# A nanobody against a MarR-type helix-turn-helix protein

The target was an HTH marR-type domain-containing protein from Acidihalobacter aeolianus, possibly a single domain of it. None of these nanobodies was made or assayed, so all structures and binding effects are computed predictions.

Target sequence: MRLTPRQIRALSMLGKNPVSRATLDEHAGCSNSPALIAGLRRMGLALPCTMVPCRDRDGRKTHYGLYRATGDDRRKIAELLGDSE

Starting nanobody: QVQLQESGGGLVQAGGSLRLSCAVSGITVSRAVMYWYRQAPGKQRELVAIIWRDGSIKYADSAKGRFTISRDNTKNTVYLQMDNLKPEDTAVYYCNAIRRVTRYWGQGTQVTVSS

This is the structural model for those sequences.
Amino acid sequence: MRLTPRQIRALSMLGKNPVSRATLDEHAGCSNSPALIAGLRRMGLALPCTMVPCRDRDGRKTHYGLYRATGDDRRKIAELLGDSE
Amino acid sequence: QVQLQESGGGLVQAGGSLRLSCAVSGITVSRAVMYWYRQAPGKQRELVAIIWRDGSIKYADSAKGRFTISRDNTKNTVYLQMDNLKPEDTAVYYCNAIRRVTRYWGQGTQVTVSS
């Protein structure tokens, strides 16, 4: 059975660039990105999350999560996707 | 057709050892990411160990220092050596492979550790 389309899209995005929670929800087709990321971490990826300060539409200070693949994560993503066959 | 077949489970007393084997056909173990997972009754399946294509290894915290994953590419087989077994290690152990975005599961082998 293949990895889910959401997992494949998330791996492809993370292999290229840091990805915000909002971007994962929108492009990976997942309404619960923390569960998606938890599943990817259970496959052995680290995927550290950085809280980025920002302001909401009311000007109040807040944060959003930004997931970033480490160099080791990128090598592991390539193994999972089969890019280095 | 890909098949993963686990063996080596059984009943063992606490402090004992078992070696699980996963015989693989249809794919080459050195070209897949190979995993051991386990699932205890009433609990979610959890990661135990990984061996990546490049040979790097990761263990779950519960397995570090007691379990050893290895592979034998000539036999196309992956092993999990389990030492100093504890009752909380009681579970069905599953071999799993990911190759080219495809995940393959074995049927599982029961490990029961008595006090």
């Amino acid at each position: 059975m293949r990895l889910t389309p959401r997992q494949i899209r998330a791996l492809s995005m993370l292999g290229k660039n840091p990805v915000s929670r909002a971007t994962l929800d929108e492009h990976a087709g997942c309404s619960n990105s923390p569960a998606l990321i938890a599943g990817l971490r259970r496959m052995g990826l680290a995927l550290p999350c950085t809280m980025v300060p920002c302001r909401d539409r009311d000007g109040r200070k807040t944060h959003y999560g930004l997931y970033r693949a480490t160099g080791d994560d990128r090598r592991k993503i390539a193994e999972l996707l089969g890019d280095s066959e | 057709q890909v098949q993963l077949q686990e063996s080596g489970g059984g009943l063992v007393q606490a402090g004992g050892s078992l070696r699980l084997s996963c015989a693989v056909s249809g794919i080459t173990v050195s070209r897949a990411v190979m995993y051991w997972y386990r699932q205890a009754p009433g609990k979610q399946r959890e990661l135990v160990a990984i061996i990546w294509r490049d040979g790097s290894i990761k263990y779950a915290d519960s397995a570090k220092g007691r379990f050893t994953i290895s592979r034998d590419n000539t036999k196309n087989t992956v092993y999990l050596q389990m030492d100093n077994l504890k009752p909380e290690d009681t579970a069905v152990y599953y071999c799993n492979a990911i190759r080219r975005v495809t995940r393959y599961w074995g049927q599982g082998t029961q490990v029961t550790v008595s006090s």

Numbering runs sequentially along each chain and follows no antibody scheme. Each design was compared with its parent, the best design up to that point.

## The starting interface

In CDR2, the binder's Trp52 lay against the target's Gly44, Lys76, Glu79 and Leu80, while Arg53 and Asp54 hydrogen-bonded through their backbones to target Glu79. The binder's Tyr35 and Tyr37 bonded to the backbones of target Met43 and Arg42, respectively.

CDR3 reached both ends of the target chain. The binder's Val101 paired its backbone with target Leu3 and Leu80 and nestled against Leu3, Ile8 and Leu81. The binder's Arg53, Arg99 and Arg100 formed salt bridges with the target's C-terminal Glu85.

## The loops at the target's helices and termini

Design 1 altered the binder by Trp52Arg, Arg100Tyr and Thr102Gln. Trp52 had covered the patch around target Leu80, Arg100 had paired with Glu85, and Thr102 had only grazed Met1 and Arg2. The predicted grip was greatly loosened, and no reliable placement emerged. Losing a broad ring and a positive charge could both have hurt, but the edits were not separated.

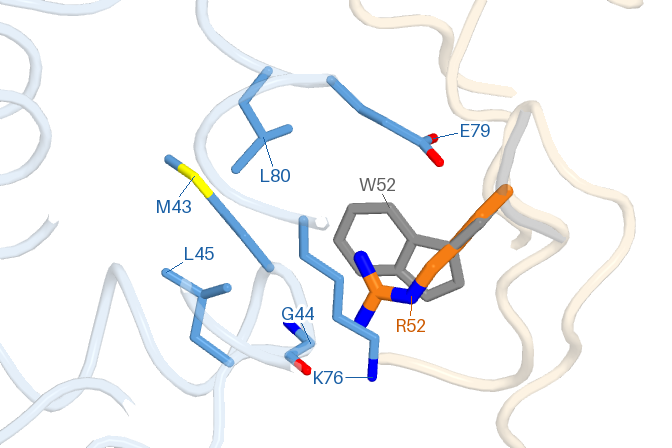
Trp52Arg overlaid on the parent's pose near target Gly44, Lys76, Glu79 and Leu80, with the old side chain gray, the new one orange and target residues blue. Here and below, any dashes link polar atoms that lie close in one sampled model; the discussion ignores those that don't recur across predictions.

Design 2 combined Arg53Val, Thr102Val and Arg103Leu. Arg53 had touched target Glu79 and Glu85, Thr102 had made little contact, and Arg103 had bonded backbone to backbone with Met1. The edits made predicted binding stronger. Val53 gave up the salt bridge but held on to Glu79, and Val102 stayed peripheral. Leu103 kept the backbone bond and settled against target Met1, Arg2 and Leu3. A neutral, nonpolar side chain plausibly suited that stretch better than arginine, though no edit could be credited alone. This design became the parent.

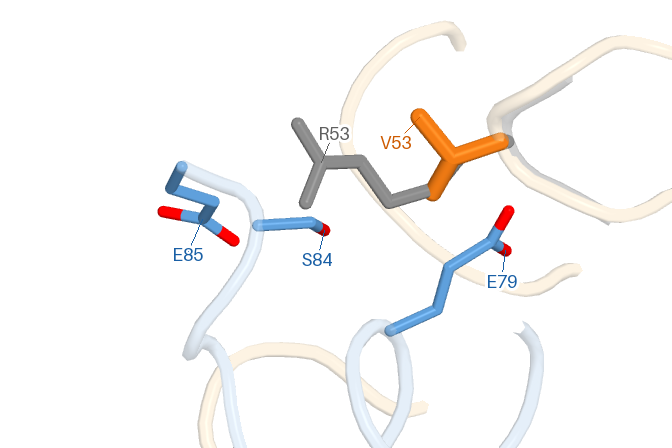
Arg53Val beside target Glu79, Ser84 and Glu85.

Design 3 introduced Asp54Arg, Arg100Pro and Leu103Phe. Asp54 had sat near target Glu79, Arg100 against Glu85, and Leu103 along the N-terminus. Together the edits severely impaired predicted binding, leaving the complex ill-defined. Proline removed a charge and may have distorted the backbone next to the binder's Val101, but either other edit could have contributed.

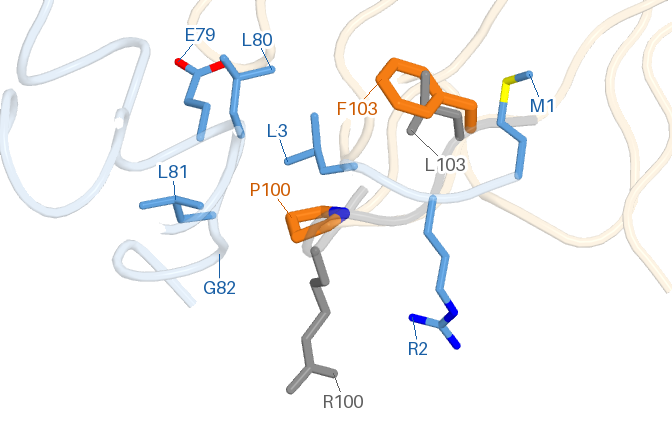
Leu103Phe and Arg100Pro with target Met1 to Leu3 and Glu79 to Gly82.

Design 4 carried Tyr35Trp, Ile50Phe and Trp52Phe. Tyr35 had bonded to and leaned on target Met43, Ile50 had brushed Met43 and Gly44, and Trp52 had spanned from Gly44 to Leu80. The modelled hold became far weaker, with no dependable pose. Enlarging two neighbors while shrinking the third probably spoiled the fit of this cluster.

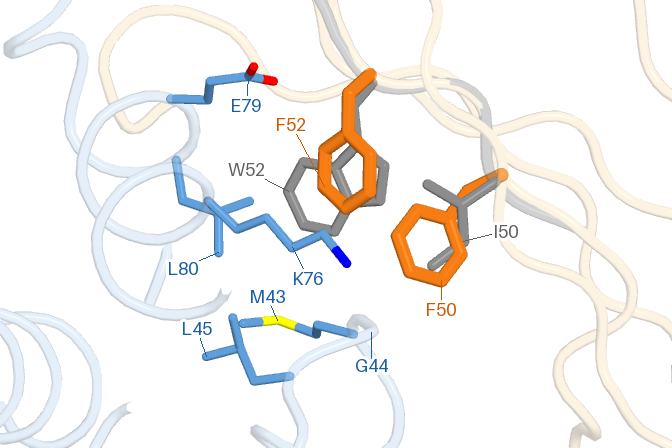
Trp52Phe and Ile50Phe overlaid on the parent's pose near target Met43, Gly44, Lys76 and Leu80.

Design 5 made the single edit Ile98Met, at a residue that had rested on target Leu80. It made predicted binding much weaker. Met98 reached Leu3 as well as Leu80, and the binder's Trp105 met target Met1. However, the binder's Val33 lost Glu79 and Leu80, and its Leu103 lost Arg2. The longer, more flexible side chain may have shifted the loops, although these contacts did not fully explain so large a drop.

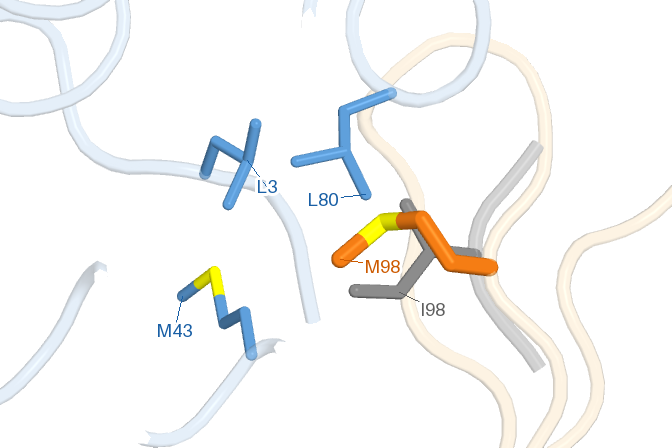
Ile98Met among target Leu3, Met43 and Leu80.

## CDR2 and the helix bearing Glu79

Design 6 introduced Arg31Lys, Asp54Phe and Ser56Gln. Arg31 had scarcely reached target Glu85, Asp54 had held its negative charge close to Glu79, and Ser56 had lacked a stable partner. The edits improved predicted binding. Phe54 kept the backbone bond to Glu79 and lay across target Arg75, Lys76 and Glu79, while Gln56 hydrogen-bonded to Asp72 and Lys76. Lys31 remained marginal. Relief of charge repulsion and glutamine's longer polar reach were both likely contributors. This design became the parent.

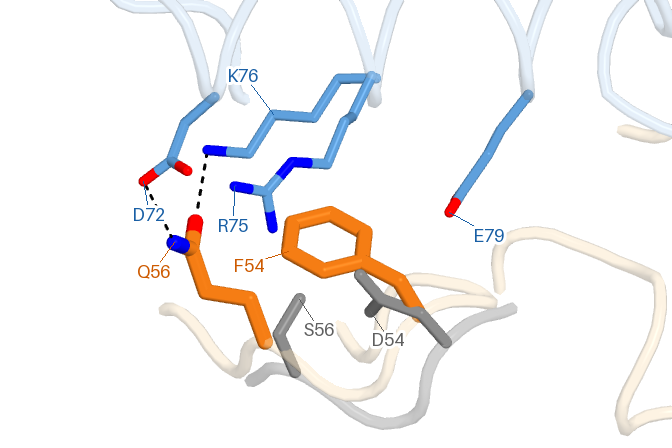
Asp54Phe and Ser56Gln facing target Asp72, Arg75, Lys76 and Glu79.

Design 7 altered the binder by Val33Glu, Trp52Leu and Phe54Trp. All three original residues had touched target Glu79, with Trp52 and Phe54 also meeting Lys76. The predicted grip was sharply loosened, and the binder could not be placed with confidence. Glu33 would have brought a negative charge toward Glu79, and leucine would have covered less surface than Trp52. Either might have been enough.

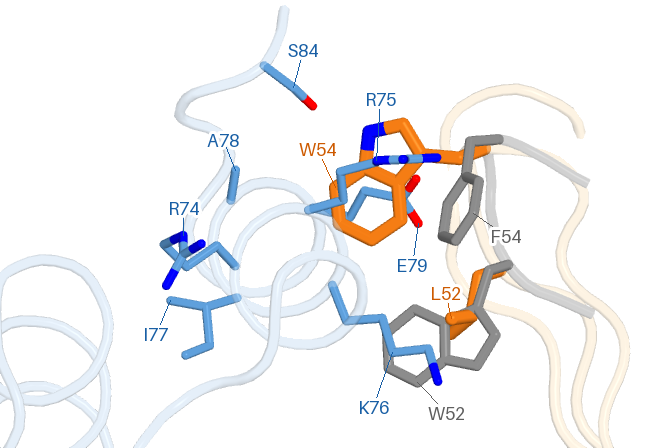
Phe54Trp and Trp52Leu overlaid on the parent's pose along target Arg74 to Glu79.

Design 8 tried Trp52Phe alone, at the ring that had contacted target Gly44, Lys76, Glu79 and Leu80. The edit made predicted binding far weaker and left no trustworthy pose. Aromatic character was evidently insufficient, and the site probably needed the full breadth of the indole. This edit could by itself have accounted for design 4.

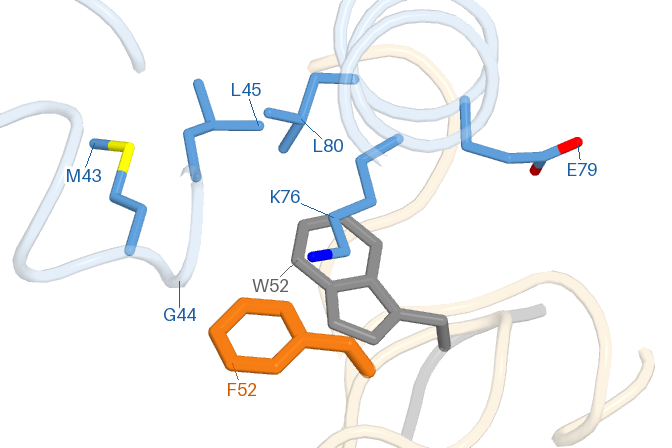
Trp52Phe between target Met43 to Leu45 and Lys76, Glu79 and Leu80.

Design 9 restored starting residues with Val53Arg, Phe54Asp and Gln56Ser. Val53 had touched target Glu79, Phe54 had covered the adjoining helix surface, and Gln56 had bonded to Asp72 and Lys76. The reversions impaired predicted binding. Arg53 regained its salt bridge to Glu85 and bonded to Ser84, and the binder's Tyr37 again bonded to the backbone of target Arg42. But Asp54 once more placed like charges together, and Ser56 hardly reached Lys76. The recovered bonds apparently could not offset those costs.

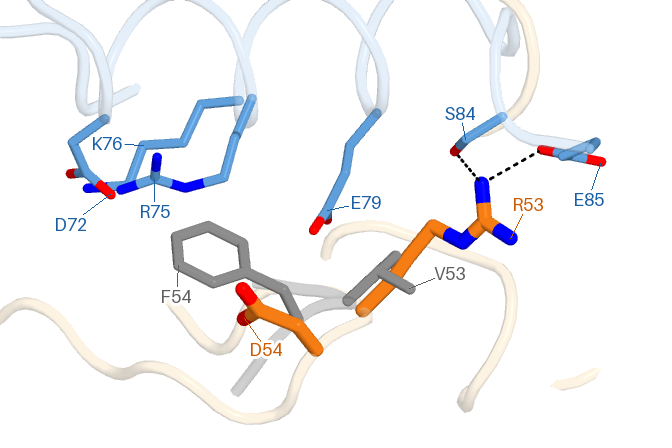
Val53Arg and Phe54Asp near target Arg75, Lys76, Glu79, Ser84 and Glu85.

Design 10 carried Ile50Leu, Val53Phe and Phe54Tyr. Ile50 had skimmed target Met43 and Gly44, while Val53 and Phe54 had both bonded through their backbones to Glu79. The computed hold was drastically weakened, and no convincing complex formed. A bulky ring at position 53 might have disturbed the loop, but there were no reliable contacts to identify the cause.

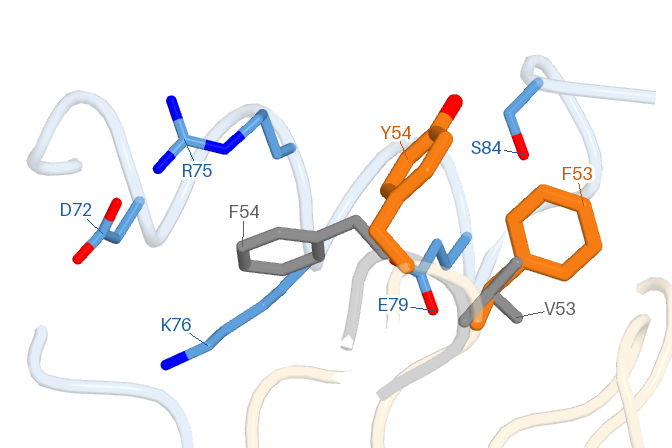
Phe54Tyr and Val53Phe near target Asp72, Arg75, Lys76 and Glu79.

## The Met43 surface and the CDR3 edge

Design 11 combined Tyr35Phe, Ile50Met and Trp52Arg. Tyr35 had bonded to the backbone of target Met43, Ile50 had sat loosely beside it, and Trp52 had lain between Gly44 and the Glu79 helix. The edits made predicted binding much weaker, with the placement unresolved. Given design 8, replacing Trp52 was the likeliest cause, so little could be concluded about the other positions.

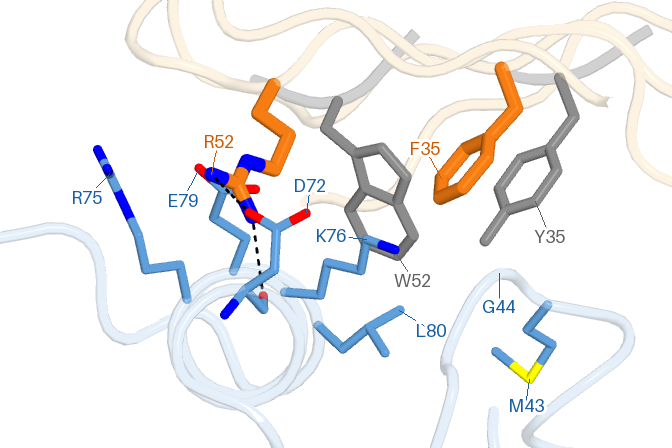
Trp52Arg and Tyr35Phe near target Met43, Gly44, Lys76, Glu79 and Leu80.

Design 12 introduced only Arg100Trp, where arginine had rested on target Glu85 and formed a salt bridge with it. The edit strongly impaired predicted binding, and no credible pose remained. Tryptophan could not complement the acidic C-terminus, and its rigid bulk may also have fitted poorly beside the binder's Val101.

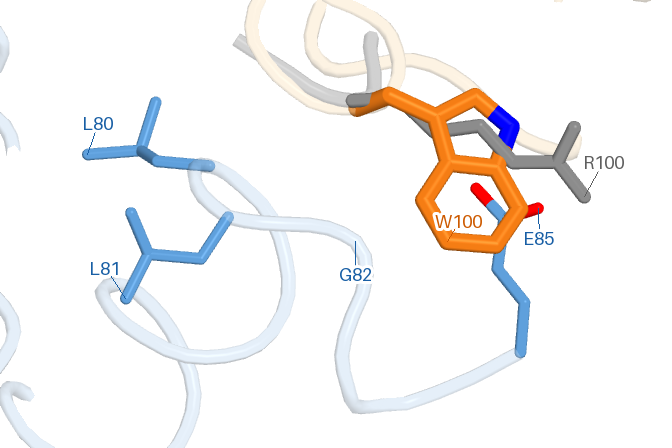
Arg100Trp overlaid on the parent's pose near target Leu80, Leu81, Gly82 and Glu85.

Design 13 altered the binder by Ile50Asn, Arg100Glu and Leu103Asp. Ile50 had lightly touched target Met43 and Gly44, Arg100 had paired with Glu85, and Leu103 had lain along Met1 to Leu3. The predicted grip was greatly loosened, with no settled orientation. Glu100 would likely have repelled Glu85, while the other edits put polar groups near nonpolar side chains.

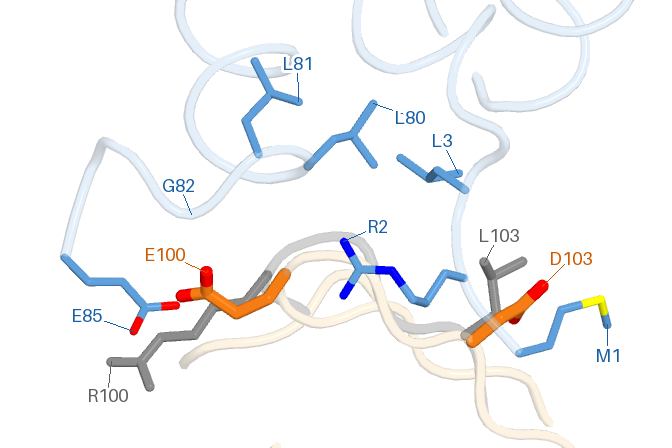
Leu103Asp and Arg100Glu overlaid on the parent's pose near target Met1 to Leu3 and Glu85.

Design 14 combined Val53Ile, Phe54Ser and Leu103Gln. Val53 had contacted target Glu79, Phe54 had covered Arg75, Lys76 and Glu79, and Leu103 had lined the N-terminus. The edits made predicted binding about the same, and the parent was retained. Ile53 behaved like valine, while Ser54 and Gln103 kept only their backbone bonds. The binder's Gln56 also lost its bond to Lys76, and Arg100 its salt bridge.

That tolerance suggested that design 6 owed more to removing aspartate than to adding a ring. It also implied that a lost salt bridge was not the whole explanation for design 12.

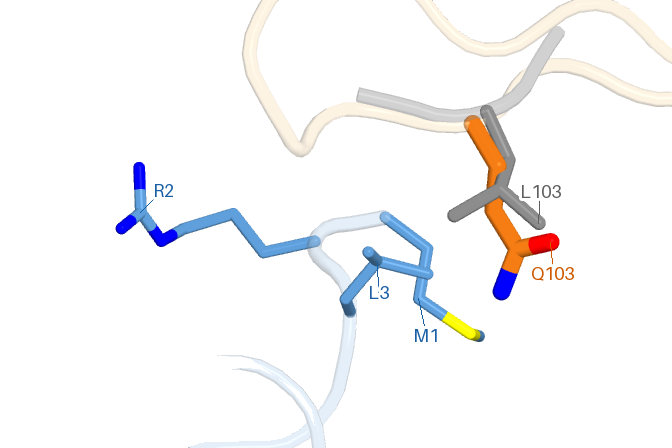
Leu103Gln alongside target Met1, Arg2 and Leu3.

Design 15 introduced Tyr35Val alone, replacing a residue that had pressed on target Met43 and bonded to its backbone. The edit improved predicted binding. Val35 made no lasting contact itself, but the binder's Leu47 and Ile50 closed onto Met43, and Trp52 took over the hydrogen bond to its backbone. Trp52 gave up contact with Gly44, and Phe54 no longer lay against Glu79. The tyrosine had probably been keeping its neighbors from a closer fit. This design became the parent.

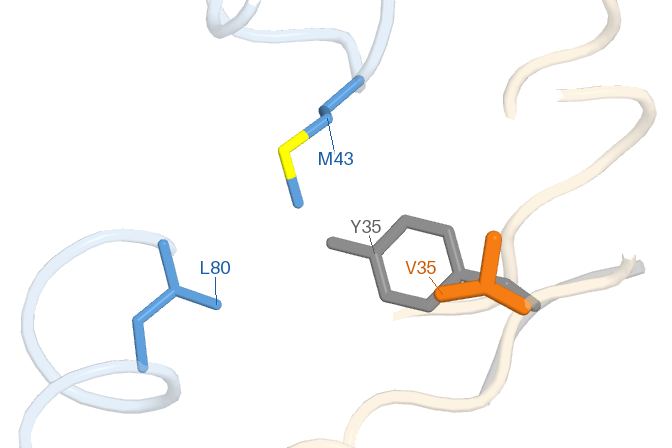
Tyr35Val near target Met43 and Leu80.

Design 16 altered the binder by Trp52Tyr. Trp52 had by then bonded to the backbone of target Met43 and touched Met43, Leu45, Lys76, Glu79 and Leu80. The modelled grip was severely loosened, and the pose became uncertain. Tyrosine can donate a hydrogen bond, but it probably reproduced neither the indole's breadth nor the position of its donor.

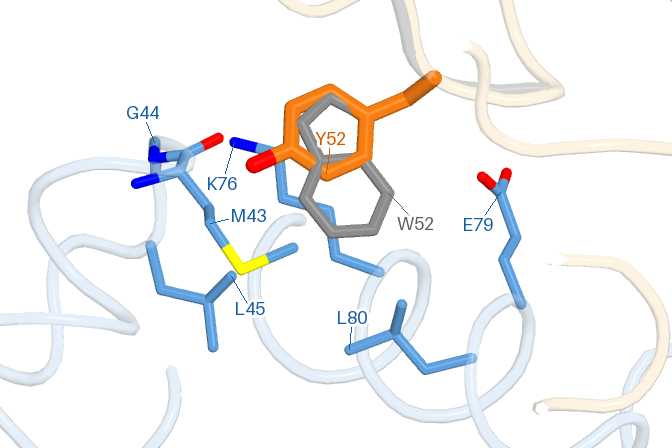
Trp52Tyr overlaid on the parent's pose among target Met43, Leu45, Lys76, Glu79 and Leu80.

## The interface as a whole

Design 15 was the best overall, with a confidently modelled interface and far better predicted binding than the start. It carried Arg31Lys, Tyr35Val, Arg53Val, Asp54Phe, Ser56Gln, Thr102Val and Arg103Leu. In this complex, the binder's Lys58 also bonded to the backbone of target Arg41 and touched Met43 and Gly44.

Final nanobody: QVQLQESGGGLVQAGGSLRLSCAVSGITVSKAVMVWYRQAPGKQRELVAIIWVFGQIKYADSAKGRFTISRDNTKNTVYLQMDNLKPEDTAVYYCNAIRRVVLYWGQGTQVTVSS

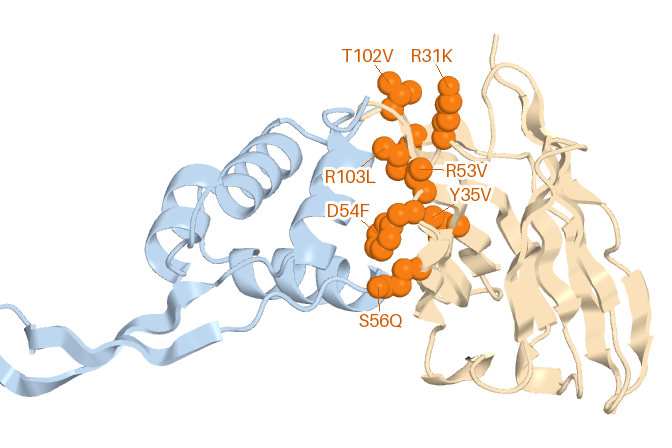
The final complex, with the target pale blue, the binder pale orange and the side chains that differ from the start shown as orange spheres.

The predictions favored tryptophan at binder position 52, bridging target Met43 and the helix around Leu80, with a small residue at 35 that let Leu47 and Ile50 reach Met43. Near target Glu79, they favored valine or isoleucine at 53 and an uncharged residue at 54, both keeping their backbone bonds. Glutamine at 56 could reach target Asp72 and Lys76.

In CDR3, the predictions favored isoleucine at 98 against target Leu80 and arginine at 100 facing Glu85. Val101 held the target's terminal segments together throughout, but was never varied. Position 103 accepted leucine or glutamine with its backbone bond to target Met1 intact. The changes to avoid were replacing Trp52, even with another aromatic, putting methionine at 98 or tryptophan at 100, and probably placing acidic side chains near target Glu79 or Glu85.